# A nanobody against the UPF0102 protein NOR51B_33

The starting design was a 112-residue nanobody (VHH) that had no well-defined position on its target, the UPF0102 protein NOR51B_33 from Cellvibrionales. None of its side chains could therefore be assigned a partner. All structures and outcomes described here were computed predictions, not experimental measurements.

Target sequence: MRSEGNQWEIKAASFLRGHGLTIIVQNFTCPFGEIDLIGDDQGVIVFVEVRKRKRSRFGNAASSVGRAKQKKIIRSAAFYLQQHGAMADTHCRFDVIAYDVGADDPDTPKWLRSAFSANAMAHGYQTQ

Starting nanobody: EVQLVESGGGLVQAGGSLRLSCVASGITGGLDVAAWYRQPPGNERDWVATIFEGITNYADSVKGRFTVSRDNAKNTLYLQMNSLEPEDTATYYCWDLFRKIWGQGTLVTVSS

In silico complex, binder last:
Amino acid sequence: MRSEGNQWEIKAASFLRGHGLTIIVQNFTCPFGEIDLIGDDQGVIVFVEVRKRKRSRFGNAASSVGRAKQKKIIRSAAFYLQQHGAMADTHCRFDVIAYDVGADDPDTPKWLRSAFSANAMAHGYQTQ
Amino acid sequence: EVQLVESGGGLVQAGGSLRLSCVASGITGGLDVAAWYRQPPGNERDWVATIFEGITNYADSVKGRFTVSRDNAKNTLYLQMNSLEPEDTATYYCWDLFRKIWGQGTLVTVSS
């Protein structure tokens, strides 16, 4: 185990591998931000944000990613896809792995598939 | 709905220059991530250049000769092509990464 600072990302990677994802990159960093995990789900590139709940701040806070963070993740994903030359025909999605450290089973996360979309209405895009 | 319309293609002699434009309609707030692709006759579509937040990236084959830019006030993406070679002959497409839409394309023919 490397550092305690990324133990949740390591747990999330193991969880996703157990559910059939291939993990391509851990902790991708670029000028626009960071992506905790990048995986491949049967030809779909999955950009994963790993979150943990310390104390209940809000009922939905652990499972939602704020719009500013979503924008950074989406922009970092665009940079990744461009570097790998697979933009036009590449299917991708944005998932969240959320751990509740105060739960009865804190090692089992909630997996929010397609938790947000690059086509969010806040940017004038068609949302779906 | 969103549409991308390319223009500025044509016939040019080797060593010449062209400036392509891609106008986006149906967008508020401008283009976020935009790219140019090209499809040479009888070949697959190739990536040319991308612009994202002022950061530009180019295919090695065009680096130093092509410049991508955009004008968000006009919702327009540009490709300045200098020192054109016959190998640059292709239909050039504008691409919006997240909306996954293509323009109709504009043909560039570079004669020797």

Residues are numbered sequentially along each chain, without an antibody numbering scheme. Every mutation was in the binder, and each candidate was built on and compared with the current lead, meaning the best design up to that point.

1. The first candidate combined Asp32His and Ala35Leu in CDR1 with Phe98His and Lys100Ser in CDR3. For this variant, the predicted strength of binding shrank relative to the starting design, which remained the current lead. An acid and a base had both been removed, but with neither design reliably placed, no contact could explain the result.

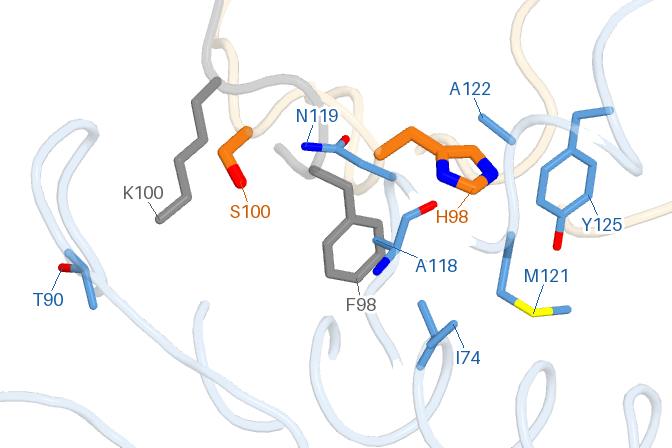
Phe98His and Lys100Ser are shown with old side chains in gray, new ones in orange, and target residues, including Thr90, Asn119 and Ala122, in blue. Each close-up shows one of several predicted models, with close polar atoms joined by dashes; the text follows the consensus of the predictions, so the two can differ.

2. Val33Ala, made alone, trimmed a branched CDR1 side chain to a methyl group. As a result, some predicted affinity toward the target was lost, and valine was kept. The nanobody still had no settled site. Valine may have supported the packing of its own loop, though that was only a guess.

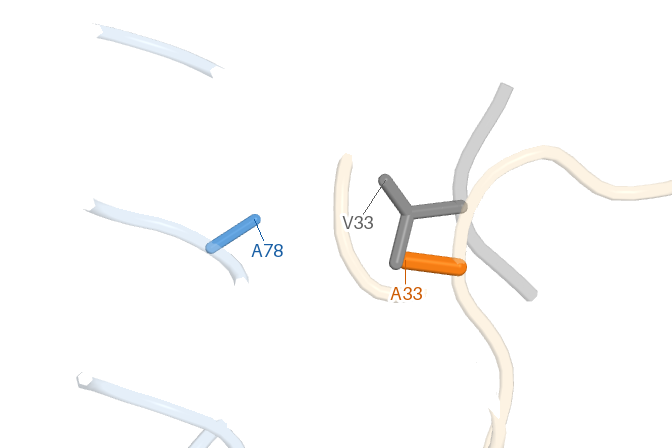
Val33Ala is shown with target Ala78.

3. Phe52Lys and Ile55Leu in CDR2 came with Asp96Ile and Leu97Thr in CDR3. Once these were in the sequence, computed affinity was lower, and they were dropped. The set made the binder more positive and rearranged its hydrophobic side chains without producing an interface that could be interpreted.

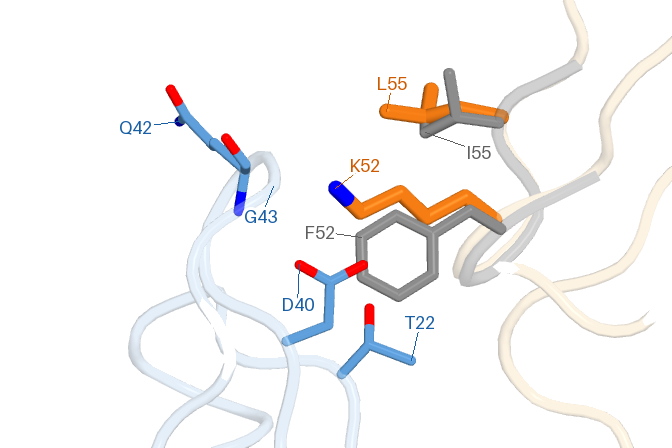
Phe52Lys and Ile55Leu are shown with target Thr22, Asp40, Gln42 and Gly43, with the old binder overlaid on the new pose.

4. This candidate carried Thr28Leu and Ala35Thr in CDR1, plus Leu97Thr and Arg99Tyr in CDR3. The substitutions reduced modelled affinity for the target and were not kept. Placement remained uncertain. Leu97Thr had now appeared in two weaker candidates, but always in company, so it could not be singled out.

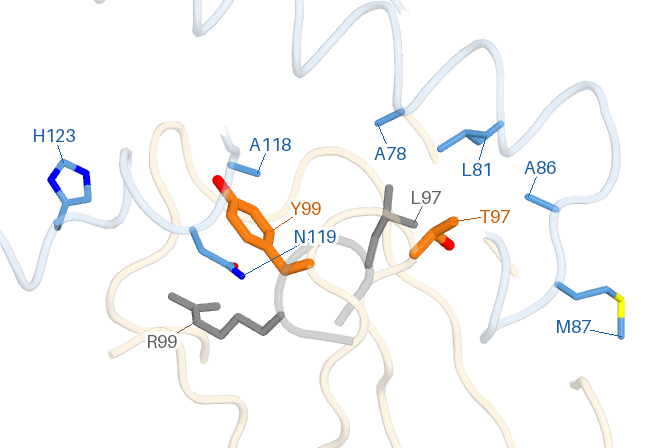
Arg99Tyr and Leu97Thr appear with target residues including Ala78, Leu81, Met87 and His123.

5. Thr50Ala removed a hydroxyl from CDR2, while Phe98Met replaced a CDR3 ring with a flexible thioether chain. I'd call the pair a predicted loser for binding the target. It gave no dependable pose from which to read a cause, and the current lead stood.

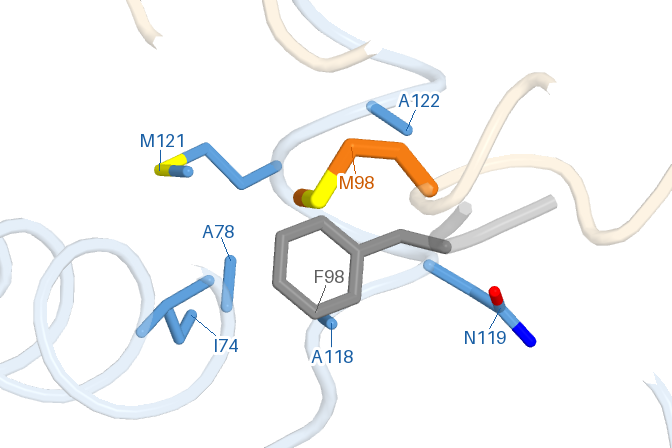
Phe98Met appears with target residues including Ala118, Asn119, Met121 and Ala122.

6. Thr28Arg and Val33Glu introduced opposite charges into CDR1. In terms of predicted binding, they made the binder inferior to the current lead and were set aside. Charged groups generally need partners to repay the cost of shedding water, and no such partners could be established in this poorly defined complex.

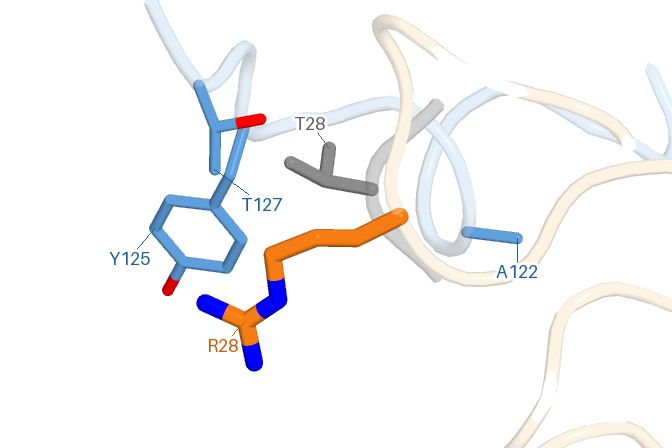
Thr28Arg is shown with target Ala122, Tyr125 and Thr127, with the old binder overlaid on the new pose.

7. All three loops changed together, through Asp32Tyr in CDR1, Phe52Trp and Ile55Arg in CDR2, and Trp95Ile in CDR3. For this variant, the expected strength of binding fell, so it was discarded. Shifting aromatic bulk toward the first two loops left the orientation on the target unresolved.

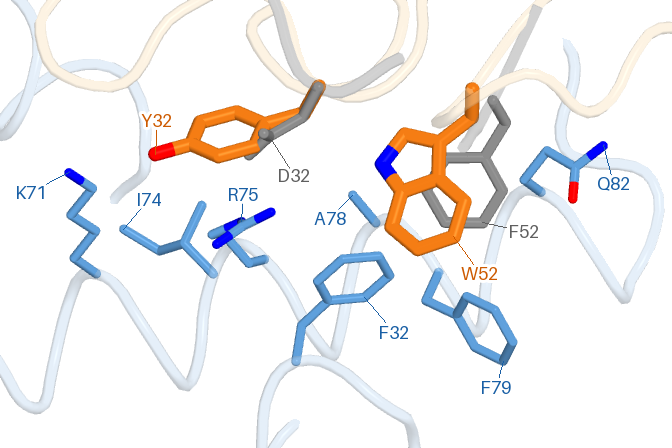
Phe52Trp and Asp32Tyr are shown with target residues including Phe32, Arg75 and Phe79, with the old binder overlaid on the new pose.

8. Trp95Ile was next paired with Phe98Tyr, confining the changes to CDR3. As a result of the pair, computed affinity was lost, and neither mutation was retained. Without a credible docking arrangement, I could not tell whether the missing indole or the added hydroxyl mattered more.

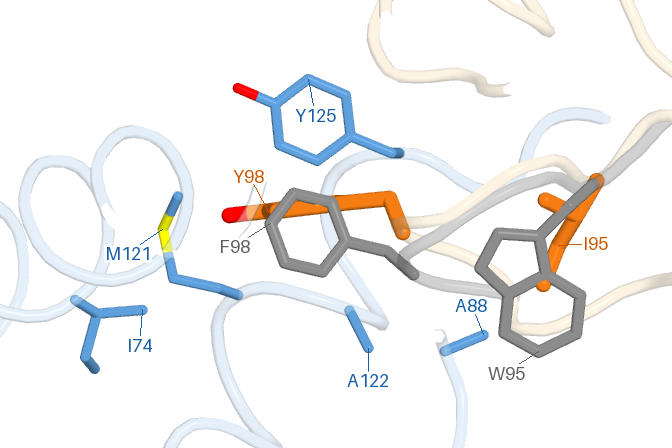
Phe98Tyr and Trp95Ile are shown with target residues including Ile74, Ala88 and Met121, with the old binder overlaid on the new pose.

9. Arg99Tyr on its own exchanged a positive CDR3 side chain for a neutral aromatic one. Once it was in the sequence, predicted affinity was lower, and arginine stayed. Here the effect belonged to a single mutation, although there were no reliable contacts to say why.

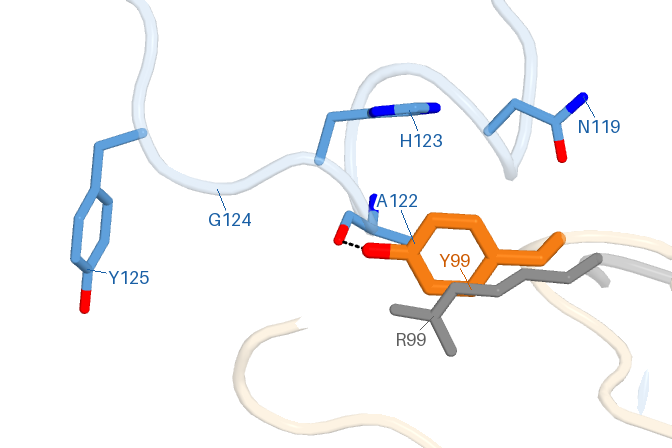
Arg99Tyr appears with target residues including Asn119, Ala122 and His123.

10. Glu53Asp shortened an acidic side chain in CDR2, and Phe98Tyr added a hydroxyl in CDR3. These conservative substitutions reduced modelled affinity for the target and were left behind. The nanobody again lacked a definite position, so the cause stayed open.

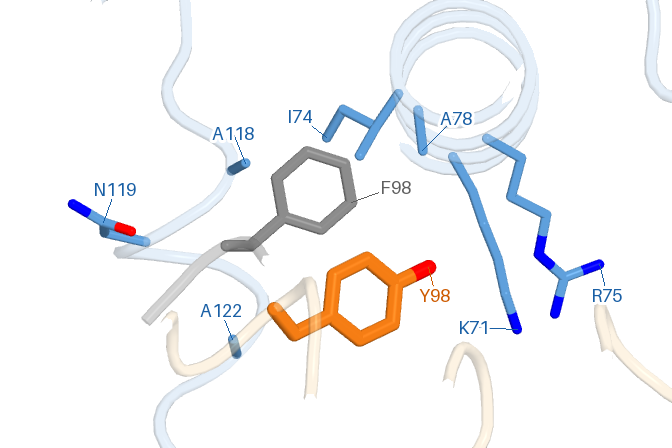
Phe98Tyr appears with target residues including Lys71, Ile74, Arg75 and Ala78.

11. Ala35Gly removed a methyl group from CDR1, alongside Phe98Tyr in CDR3. I'd count this pair as a loser for predicted binding, and the starting design remained the current lead. No clear pose emerged. Glycine might have loosened the fold, but its effect was not separated from that of the tyrosine.

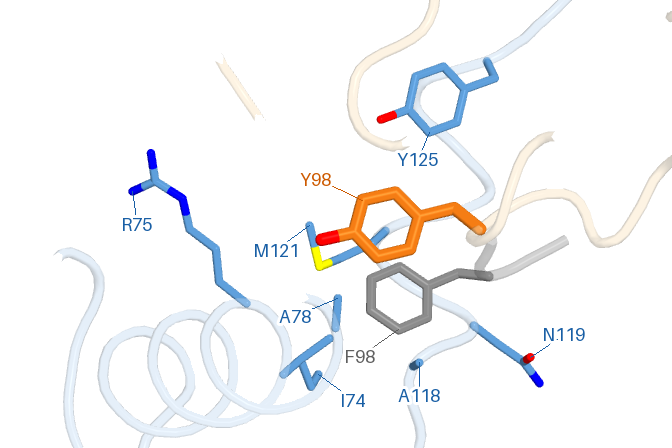
Phe98Tyr appears with target residues including Ile74, Ala118, Met121 and Tyr125.

12. Gly29Asn in CDR1 came with Leu97Phe, Phe98Leu and Lys100Arg in CDR3. In terms of predicted binding, these made the binder superior to the current lead, which it replaced. The nanobody now had a well-defined pose. Its Phe97 lay against target Ala78, Leu81 and Met87, a hydrophobic patch formed by helical residues, and its Leu98 rested on target Ala122. Binder Asn29 hydrogen-bonded to the backbone of that same alanine, while binder Arg100 bonded to the backbone of target Met87 and Thr90. Plausibly the ring supplied an anchor and the hydrogen bonds fixed the orientation, but the mutations arrived together and none could take the credit alone.

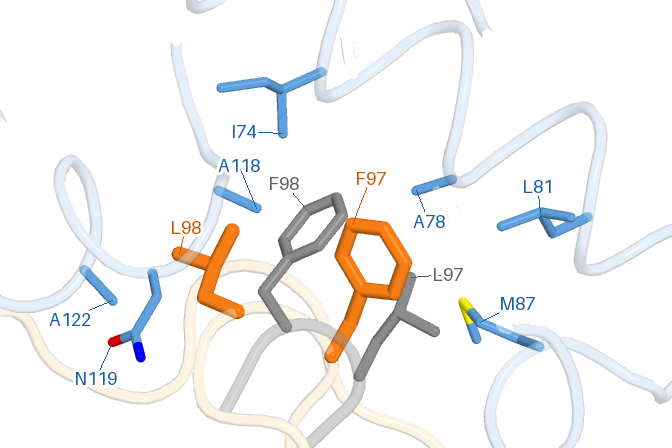
Phe98Leu and Leu97Phe appear with target residues including Ala78, Leu81, Met87 and Ala122.

13. Phe52Tyr changed a CDR2 ring that had touched target Phe32 and Arg75, and Arg99Val shortened a CDR3 side chain that had leaned on target Ala122. For this variant, the predicted strength of binding grew greatly, and it became the current lead. Tyr52 kept target Phe32 and met Ala78 and Phe79 in place of Arg75, whereas Val99 only grazed target Asn119, Ala122 and His123. CDR1 also engaged further: binder Thr28 settled against target His123, and binder Asn29 gained packing and a main-chain hydrogen bond with target Ala122. The benefit could have come from the new CDR2 packing, from the smaller valine letting CDR1 approach, or from both.

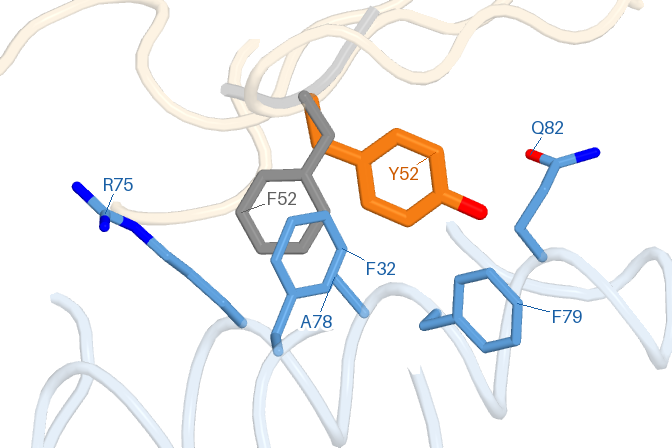
Phe52Tyr appears with target Phe32, Arg75, Ala78, Phe79 and Gln82.

14. This candidate combined Thr50Lys and Glu53Ile in CDR2 with Leu98Tyr and Arg100Tyr in CDR3. Thr50 had hydrogen-bonded to target Gln82, and Glu53 had touched target Phe32 and formed a salt bridge with Arg75. Leu98 had nestled against target Ala118, Met121 and Ala122, with a main-chain bond to Asn119, while Arg100 had held the target backbone at Met87 and Thr90. As a result of the mutations, a great deal of computed affinity was lost, and they were rejected. The defined pose disappeared too. Removing polar partners on both loops while enlarging a fitted leucine was probably too disruptive, though the individual costs were unknown.

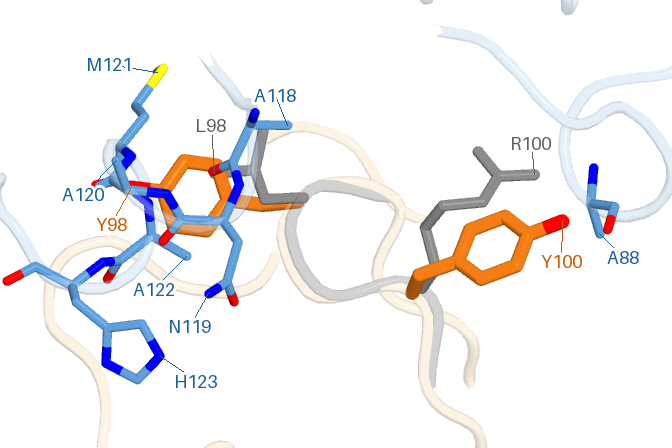
Leu98Tyr and Arg100Tyr are overlaid on the earlier design's pose, with target residues including Ala88, Asn119, Met121 and Ala122.

15. Thr50Tyr replaced the CDR2 partner of target Gln82, and Phe97Arg replaced the CDR3 ring lying among target Ile74, Ala78, Leu81 and Met87. Once both were in the sequence, expected affinity was far lower, and the current lead was unchanged. The nanobody could no longer be placed reliably. A charged guanidinium would likely suit that nonpolar patch poorly, although a bulky tyrosine at position 50 could also have crowded the interface.

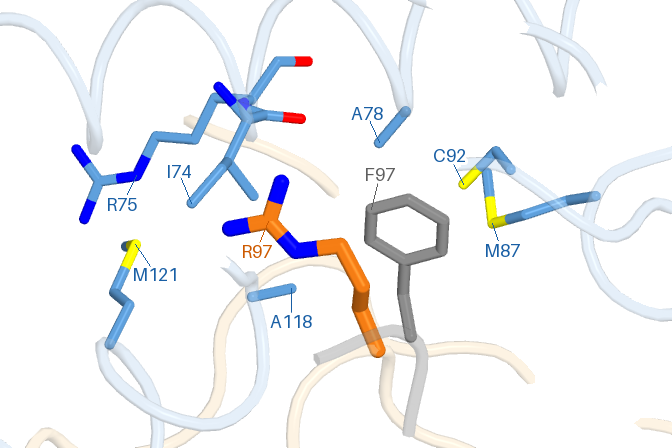
Phe97Arg is overlaid on the earlier design's pose, with target residues including Ile74, Ala78, Met87 and Cys92.

16. Asp32Glu added a methylene to the CDR1 acid that formed a salt bridge with target Arg75. The substitution sharply reduced predicted affinity for the target, so aspartate was retained. Glu32 still made the salt bridge, but binder Thr28 lost its contact with target His123, and binder Asn29 lost its hydrogen bonds to the backbone of target Met121 and Ala122. My reading was that accommodating the longer side chain displaced the rest of the loop. Preserving a charge did not preserve the geometry around it.

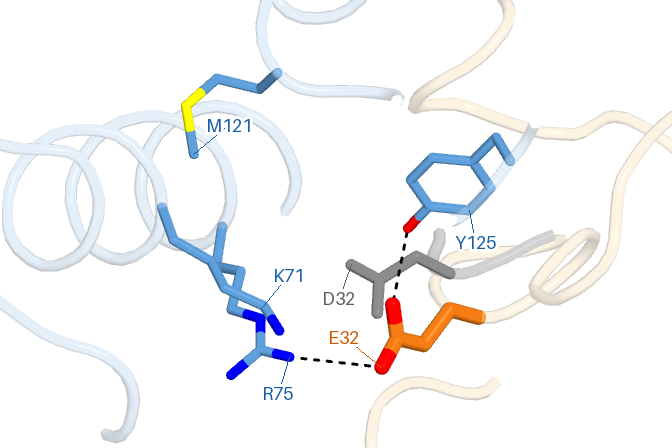
Asp32Glu appears with target Lys71, Arg75, Met121 and Tyr125.

17. Ile55Ser in CDR2 accompanied Phe97Leu, Leu98Gln and Arg100Asn in CDR3. Ile55 had touched target Phe32, Phe97 and Leu98 had covered the patches around target Leu81 and Met121, respectively, and Arg100 had reached the target backbone at Met87 and Thr90. I'd call the set a heavy loser for modelled binding, and it was not carried forward. No convincing pose survived. Smaller or more polar side chains presumably weakened the hydrophobic packing, and asparagine lacked arginine's reach, but these effects could not be disentangled.

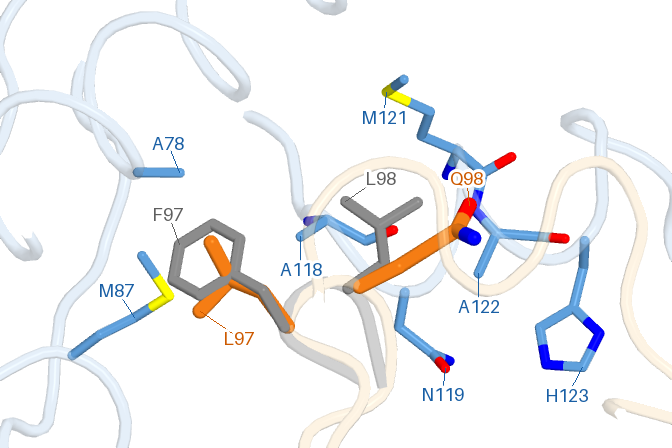
Phe97Leu and Leu98Gln are overlaid on the earlier design's pose, with target residues including Ala78, Met87, Ala118 and Ala122.

18. Tyr52Ile put a branched aliphatic side chain where the CDR2 ring had met target Phe32, Ala78 and Phe79. In terms of predicted binding, it made the binder far superior to the current lead and was kept. Ile52 preserved those contacts and also packed against target Arg75, as phenylalanine had earlier. This isolated change indicated that the position needed neither a ring nor a hydroxyl. A compact hydrophobe probably fitted better between the target's helix and its Phe32 loop.

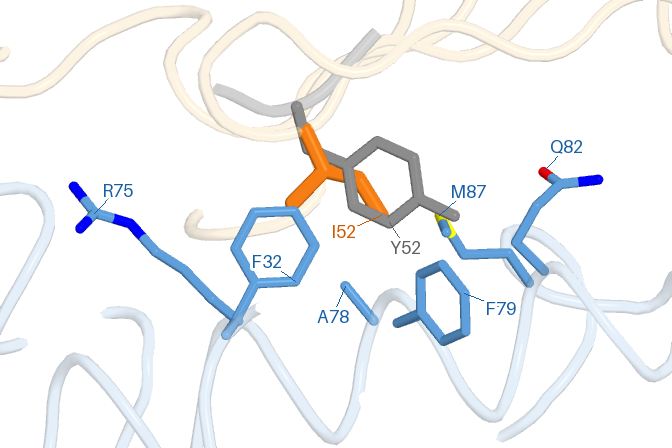
Tyr52Ile appears with target residues including Phe32, Arg75, Ala78 and Phe79.

The best design overall was candidate 18, which differed from the start by Gly29Asn, Phe52Ile, Leu97Phe, Phe98Leu, Arg99Val and Lys100Arg. It was predicted to bind far better than the starting nanobody, through a confidently modelled interface.

Final nanobody: EVQLVESGGGLVQAGGSLRLSCVASGITNGLDVAAWYRQPPGNERDWVATIIEGITNYADSVKGRFTVSRDNAKNTLYLQMNSLEPEDTATYYCWDFLVRIWGQGTLVTVSS

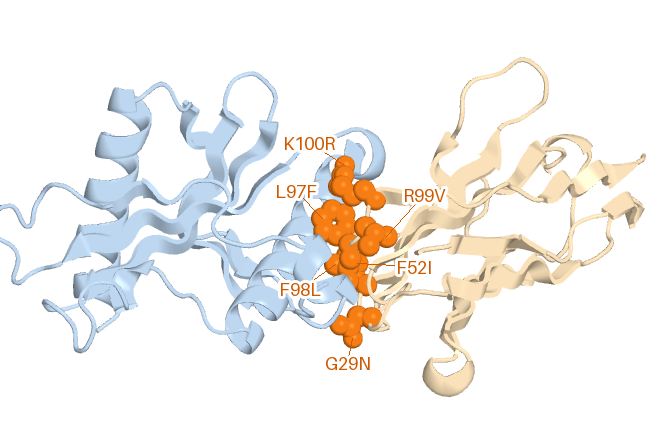
The whole final complex is shown with the target in pale blue, the binder in pale orange, and side chains that differ from the start as orange spheres.

Taken together, the predictions favored a hydrophobic centre with closely fitted polar contacts around it. Binder Phe97 supplied a ring for target Ile74, Ala78, Leu81, Met87 and Cys92, and binder Leu98 covered target Ala118, Met121 and Ala122. At binder position 52, isoleucine was preferred to tyrosine, with nearby Ile55 lying against target Pro31 and Phe32. Binder Trp95 and the framework residues Tyr37 and Trp102 gathered around target Ala88.

Around that centre, the favored design offered target Arg75 the acids Asp32 and Glu53, and gave target Gln82 hydrogen bonds from Thr50 and framework Trp47. It held the target's backbone with a short amide at position 29 and a long arginine at 100, while its Thr28 met target Ala122, His123, Gly124 and Gln126. Valine sufficed at binder position 99. Among these interface preferences, only isoleucine at 52 and aspartate at 32 rested on single mutations, and the rest were inferred from contacts or combined changes. The predictions argued against lengthening binder Asp32 and, less directly, against charged or polar side chains at 97 and 98, bulky ones at 50, and giving up Glu53 or Arg100.